Interviewer: An arginine stands out beside the hydrophobic residues of this site, on a DUF2624 domain-containing protein from Bacillaceae.

The target sequence is: MIKQMIITRLYQSTPQEIVEHGRNYGISVTDQEADKILTFIRTQKIDPFSEKDRQRTFQYISSSIDENVARKAEQLLYSLAKQFGMEHLL

The starting minibinder, 92 residues long, is: NSPKELLALLAFFSPGISPFFLKALIAVASGGGVEGFSEEEKREAYEEFLEFLEEVVEIKKKEYENNPDEEFDEEEFRKEAIEEYKEEFLNQ

Folding the sequences together gives this model.
Amino acid sequence: MIKQMIITRLYQSTPQEIVEHGRNYGISVTDQEADKILTFIRTQKIDPFSEKDRQRTFQYISSSIDENVARKAEQLLYSLAKQFGMEHLL
Amino acid sequence: NSPKELLALLAFFSPGISPFFLKALIAVASGGGVEGFSEEEKREAYEEFLEFLEEVVEIKKKEYENNPDEEFDEEEFRKEAIEEYKEEFLNQ
Repeated sequence: MIKQMIITRLYQSTPQEIVEHGRNYGISVTDQEADKILTFIRTQKIDPFSEKDRQRTFQYISSSIDENVARKAEQLLYSLAKQFGMEHLL
Repeated sequence: NSPKELLALLAFFSPGISPFFLKALIAVASGGGVEGFSEEEKREAYEEFLEFLEEVVEIKKKEYENNPDEEFDEEEFRKEAIEEYKEEFLNQ
């Protein structure tokens, strides 16, 4: 149930929400880039709890959007893991 | 590598998930639970989960407005979500 709630909320995200959220973490993406990523997620029916689907998403971002966006998302990952005390998951 | 990519994807593309709830999600998804969390962290994560739950309730209500033959039982939905959180996140 909670996994489906997360998927439901993910699919309701707007490009503007993604841009604003990225700025809070020091990630600069354009509205057009965010829209392309959300469109990919929706059309490919990405399940964020599937490792394969996560890899497909980040590969799409790196190859078809902007390699710098993918790298910045990885930097967000390390920052959050440190903030959470979860560096061991890296 | 599963947890790190999940953390990044949810953090970046799920703005409705606040930091304490996100931390709890990753802890559970990594095969653990919130046992290592302080009582304050557990409380903050639960409060953020409740905020997230209300956002999803509003989404579900709008979906059901387009289908007048179906009813959305908000209270049962909340009850089931809270019960699942307690079982999966709090081990109750």

How should I read the trials?

Designer: The structures are computed, not measured, so every effect on binding is a prediction too. Each trial alters the incumbent, the best design so far, and is compared with it. That arginine is target R54, beside the binder's first helix.

Interviewer: What comes of binder swaps E5Y and K23E?

Designer: The pair ranks lower. In helix 1, Y5 keeps target R54 and adds F58. In helix 2, E23 retains target M86 but loses the lysine's packing and hydrogen bond with F84, a possible cost.

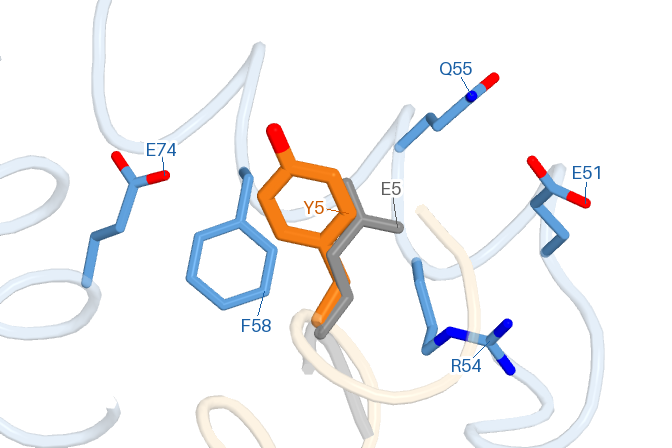
E5Y near target R54 and F58, with the old side chain gray, the new one orange and target residues blue. These views use one predicted model apiece and draw its polar contacts as dashes; the description keeps to bonds found in a majority of the models.

Interviewer: And E5Y with L7I?

Designer: The ranking hardly moves, so the incumbent stays. Y5 trades target R54 for F58, while the branched I7 keeps target L77 and exchanges A81 for L80.

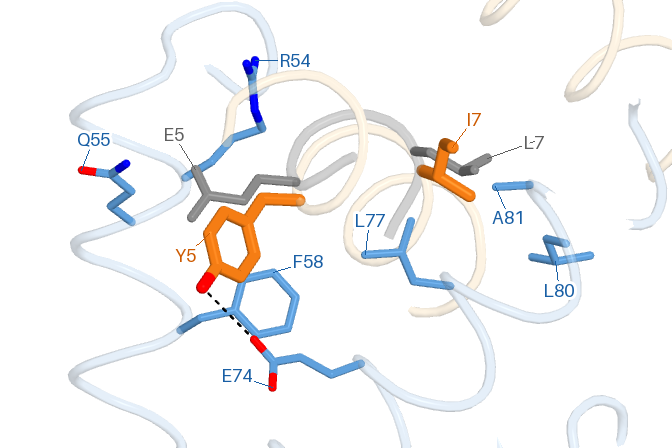
E5Y and L7I near target F58, L77 and L80.

Interviewer: How about P15A and K23R?

Designer: They are predicted to diminish binding. The binder's loop proline lies against target E17, I18 and H21, whereas alanine reaches only E17. R23 stays positive but loses the hydrogen bond to target F84's backbone. Either loss could matter.

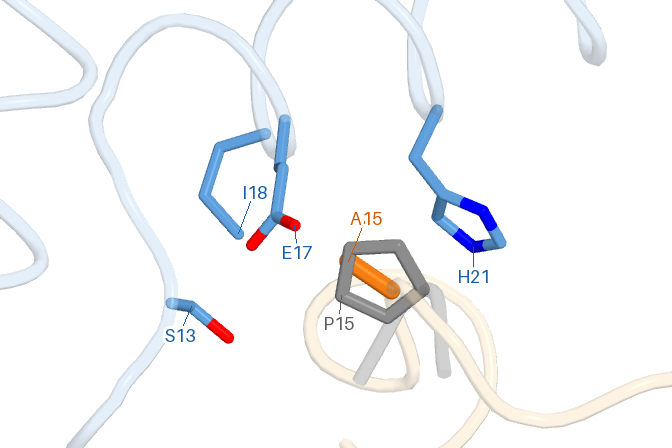
P15A beside target E17, I18 and H21.

Interviewer: What about G16Q with A81F?

Designer: The calculation disfavors them. Loop residue Q16 gains a hydrogen bond to target S13, and F81 in helix 4 adds target I2. However, binder F77 loses target M1 and M5, so the new ring may displace a neighbor.

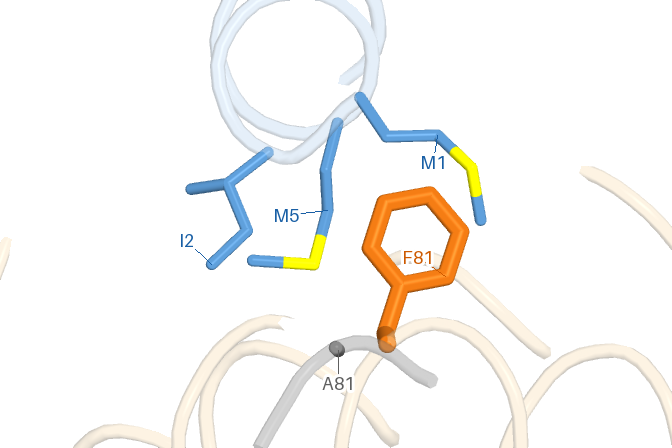
A81F beside target M1, I2 and M5.

Interviewer: K4L and E55D?

Designer: Predicted binding is about the same, and neither is kept. L4 adds target L89 to L77 and L90. In helix 3, the shorter D55 preserves the salt bridge to target R9.

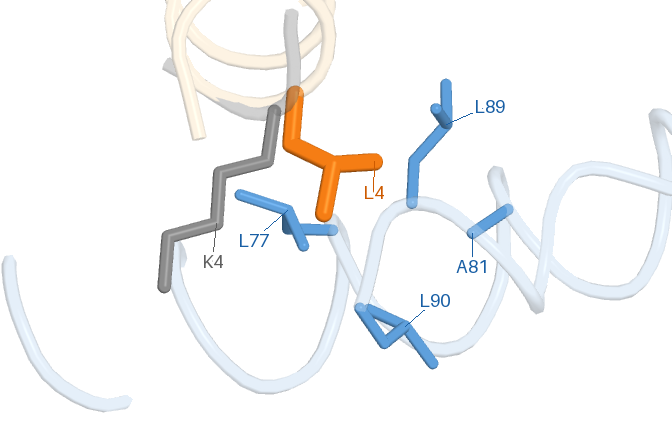
K4L near target L77, L89 and L90.

Interviewer: What happens with N1S, E5S and K60E?

Designer: This design ranks higher and becomes the incumbent. S5 hydrogen-bonds to target R54, where glutamate only made packing contact. S1 grazes target E51 and R54, and E60 in helix 3 grazes target T8. Removing a negative charge near target E51 may help, though no swap is isolated.

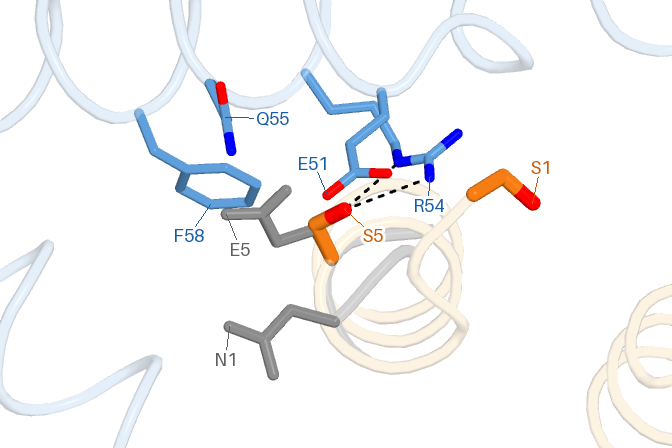
E5S and N1S near target E51 and R54.

Interviewer: From there, F12L and L53A?

Designer: They rank about level and are not adopted. L12 in helix 1 keeps target I27, A73 and L76 but loses Y25, while A53 in helix 3 scarcely reaches target M5. Both positions seem to tolerate less bulk.

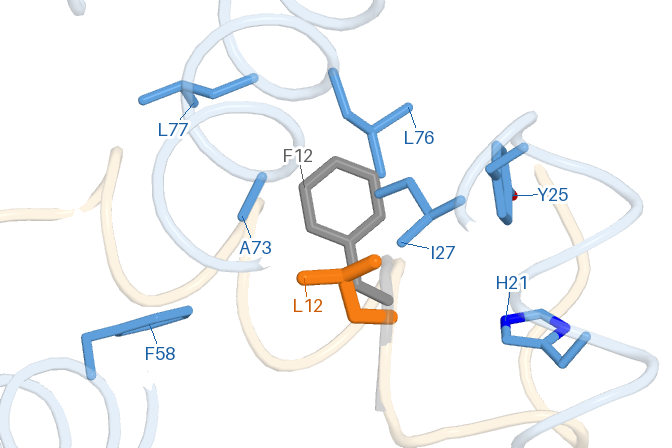
F12L among target Y25, I27, A73 and L76.

Interviewer: P3A with Y85F?

Designer: By the model, that design is far less likely to bind. A3 still meets target L89, and F85 target I2, so their contacts don't explain it. Binder L7 loses target L80 and F84, perhaps because helix 1 shifts without the proline at its start.

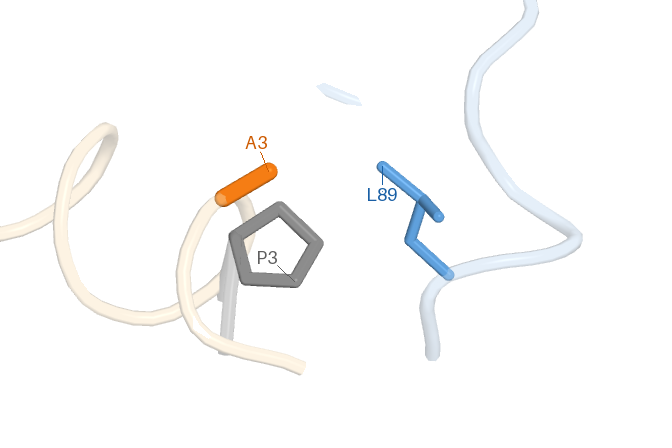
P3A beside target L89.

Interviewer: How do L10I and F21E fare?

Designer: They are strongly disfavored by the calculation. I10 meets target I6 and P48, but the backbone hydrogen bond to target H21 disappears. Binder F21, in helix 2, only brushes target I2, and E21 makes no lasting contact. A charge there might disturb the binder's own fold.

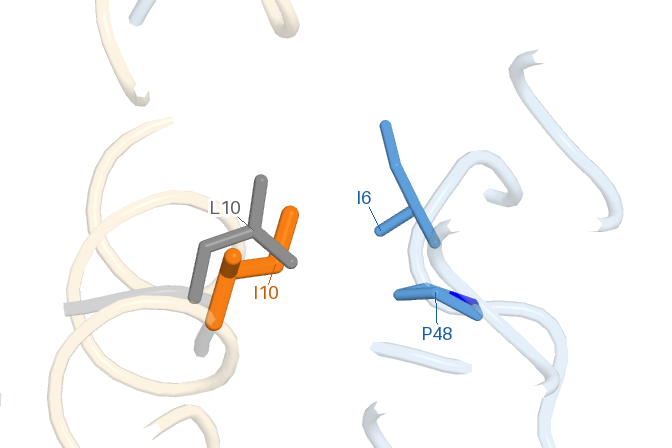
L10I near target I6 and P48.

Interviewer: And L7K with E80F?

Designer: They rank far lower. Binder L7 nestles among target L77, L80, A81 and F84, whereas lysine merely skims R54 and L77. F80 in helix 4 keeps target M1. The likelier cause is a charge placed against a hydrophobic patch.

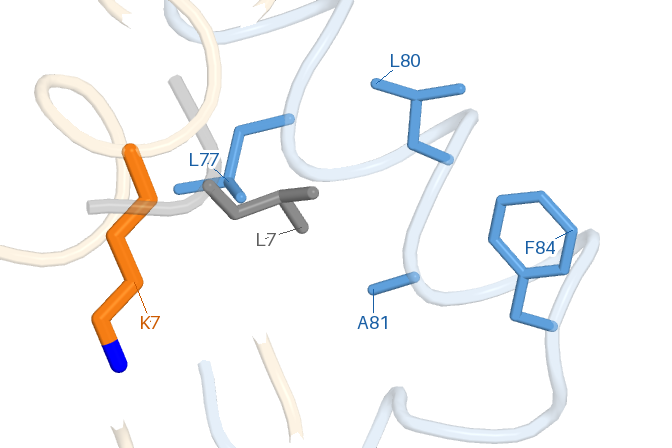
L7K by target L77, L80, A81 and F84.

Interviewer: S2P and K4L?

Designer: The calculation has no real preference, so the incumbent stands. P2, just before helix 1, keeps the backbone hydrogen bond to target R54 but loses E51. L4 touches the same target leucines as lysine, whose long carbon chain may already suffice.

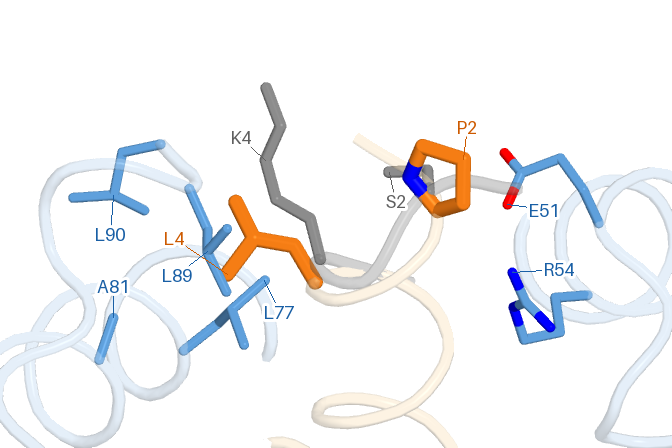
K4L and S2P near target R54, L77 and L89.

Interviewer: What do I17F and L25M do?

Designer: They are predicted to diminish binding sharply. Binder I17, in the loop, contacts target I6 and makes a backbone hydrogen bond to Y25. Phenylalanine holds neither, suggesting the ring fits poorly. M25 in helix 2 keeps target I6 and adds I2.

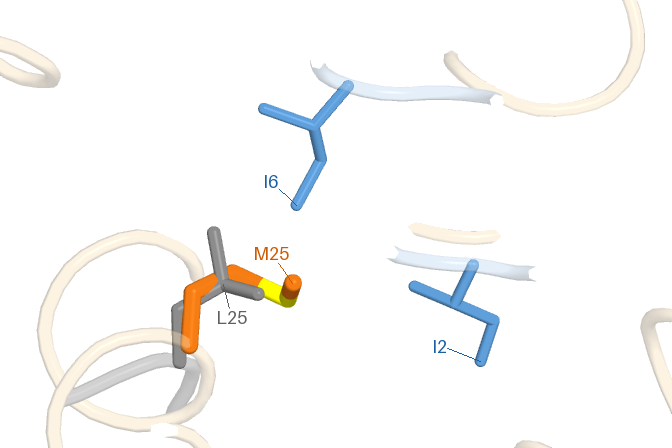
L25M beside target I2 and I6.

Interviewer: L9F with F12M?

Designer: Together they are predicted to boost binding greatly, giving a new incumbent. F9 keeps target P48, R54, T57 and F58 and extends to I46. M12 keeps target I27 and A73, trading Y25 and L76 for F58. Plausibly the ring fills spare room while flexible methionine adapts a helical turn away, but the credit belongs to the pair.

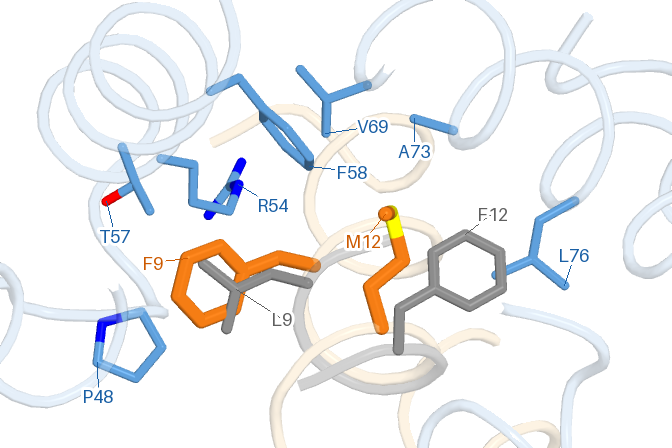
F12M and L9F among target P48, F58 and A73.

Interviewer: What about K4M, K23M and F52Y?

Designer: That trial ranks far lower. M4 adds target L90, M23 adds target L80, and Y52 in helix 3 keeps target M5, I6 and R9. Elsewhere, binder P3 loses target L89, and binder L7 loses target F84. Burying tyrosine's hydroxyl could be costly, but the cause is unclear.

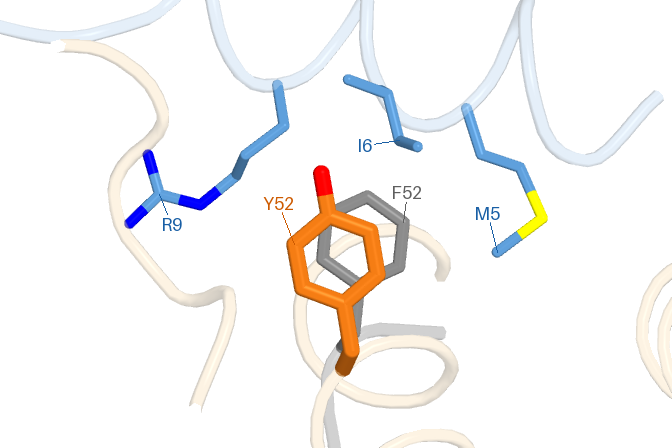
F52Y beside target M5, I6 and R9.

Interviewer: F13I and P15Y?

Designer: The calculation heavily disfavors them. Binder F13, in helix 1, sits against target I37, F58 and I61, while isoleucine meets L10 and P48 instead. Y15 loses target S13 and I18. Replacing both the aromatic ring and the rigid proline may reseat this segment.

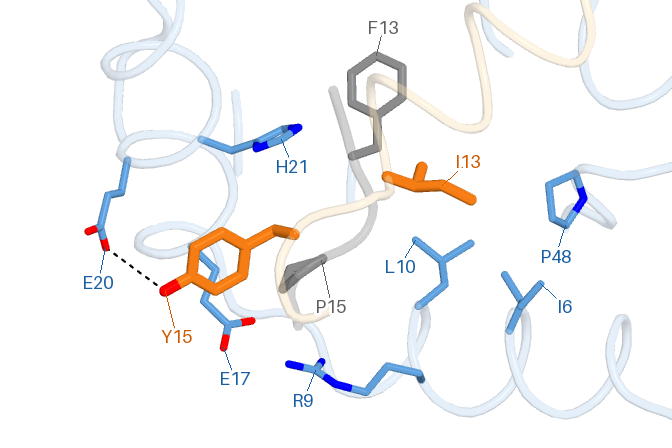
P15Y and F13I near target L10, E17, H21 and P48.

Interviewer: And S1N with S5E?

Designer: Restoring those starting residues makes binding less likely, by the model. N1 gains a backbone hydrogen bond to target E51, but E5 loses the hydrogen bond to target R54 and brings its negative charge near E51. That suggests at least one serine is useful.

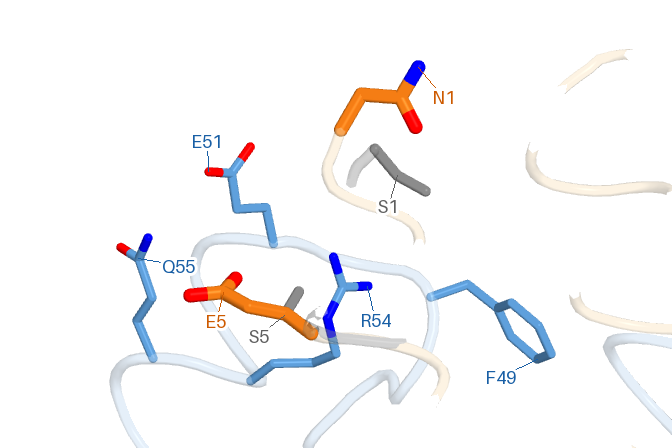
S5E and S1N near target E51 and R54.

Interviewer: K4W and S5D?

Designer: They rank lower. W4 spreads onto target A81, M86 and L90, and D5 forms a salt bridge with target R54. Yet binder P3, L7 and I26 lose target L89, F84 and M86, respectively. Tryptophan may gain its contacts at its neighbors' expense.

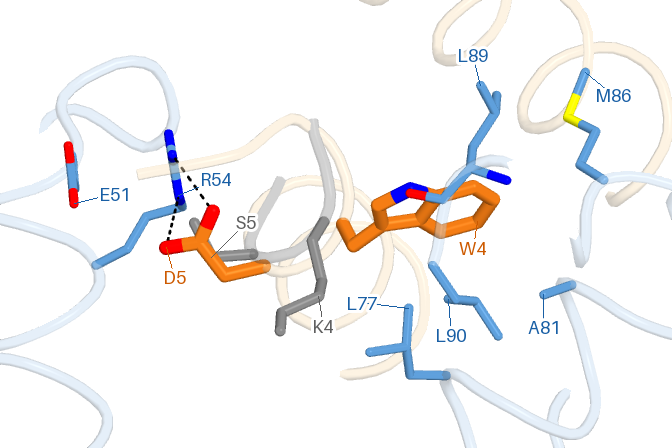
K4W and S5D near target R54, M86 and L89.

Interviewer: How about K23I, E60Q and E84A?

Designer: Binding is predicted to diminish steeply. I23 leaves target F84 for A81, L89 and L90, and Q60 loses a faint contact with target T8. In helix 4, A84 gives up glutamate's hydrogen bonds to the backbone of target M1 and I2, possibly releasing that end of the target.

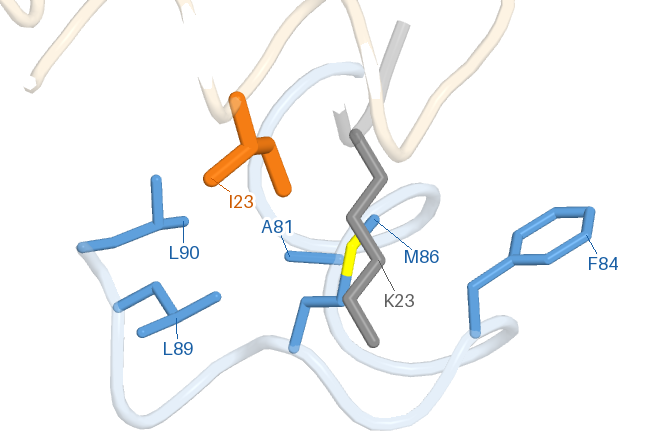
K23I among target F84, M86 and L89.

Interviewer: S5E, A8M and V56Q?

Designer: The combination is disfavored by the calculation. E5 forms a salt bridge with target R54 but again sits near E51, where repulsion may offset it. M8 rests against target A73 and L77, and Q56 keeps target M5. Binder L10 also loses its backbone hydrogen bond to target H21.

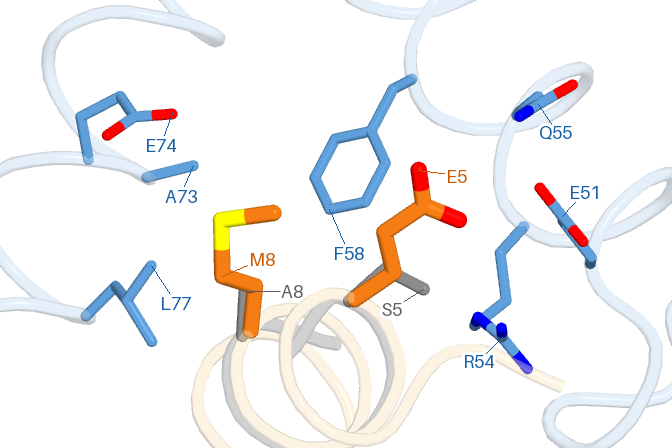
S5E and A8M near target E51, R54, A73 and L77.

Interviewer: Which design is best overall?

Designer: The one carrying N1S, E5S, L9F, F12M and K60E. It ranks far higher than the start, and its interface is predicted with confidence.

Its sequence is: SSPKSLLAFLAMFSPGISPFFLKALIAVASGGGVEGFSEEEKREAYEEFLEFLEEVVEIEKKEYENNPDEEFDEEEFRKEAIEEYKEEFLNQ

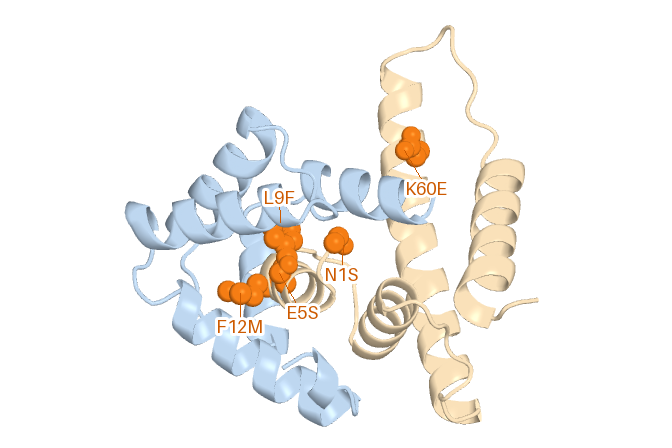
The final complex, with the target pale blue, the binder pale orange and side chains that differ from the start as orange spheres.

Interviewer: So what does this target want from a binder?

Designer: The swaps come in groups, so preferences at single positions are inferred. The predictions favor a hydrophobic first helix, with leucine at 7 against target L77, L80 and F84, and phenylalanines at 9 and 13 plus methionine at 12 around target F58. They favor a small, neutral hydrogen-bonding residue at 5, where target R54 has E51 nearby.

Beyond that helix, they favor keeping binder P3, P15 and I17, along with K23 against target F84. Binder F52 and an acid at 55 serve target R9, while binder E84 holds the target's first residues. They argue against charge at binder positions 7 and 21, and against bulky rings at 4, 15, 17 and 81, especially when new contacts displace existing ones.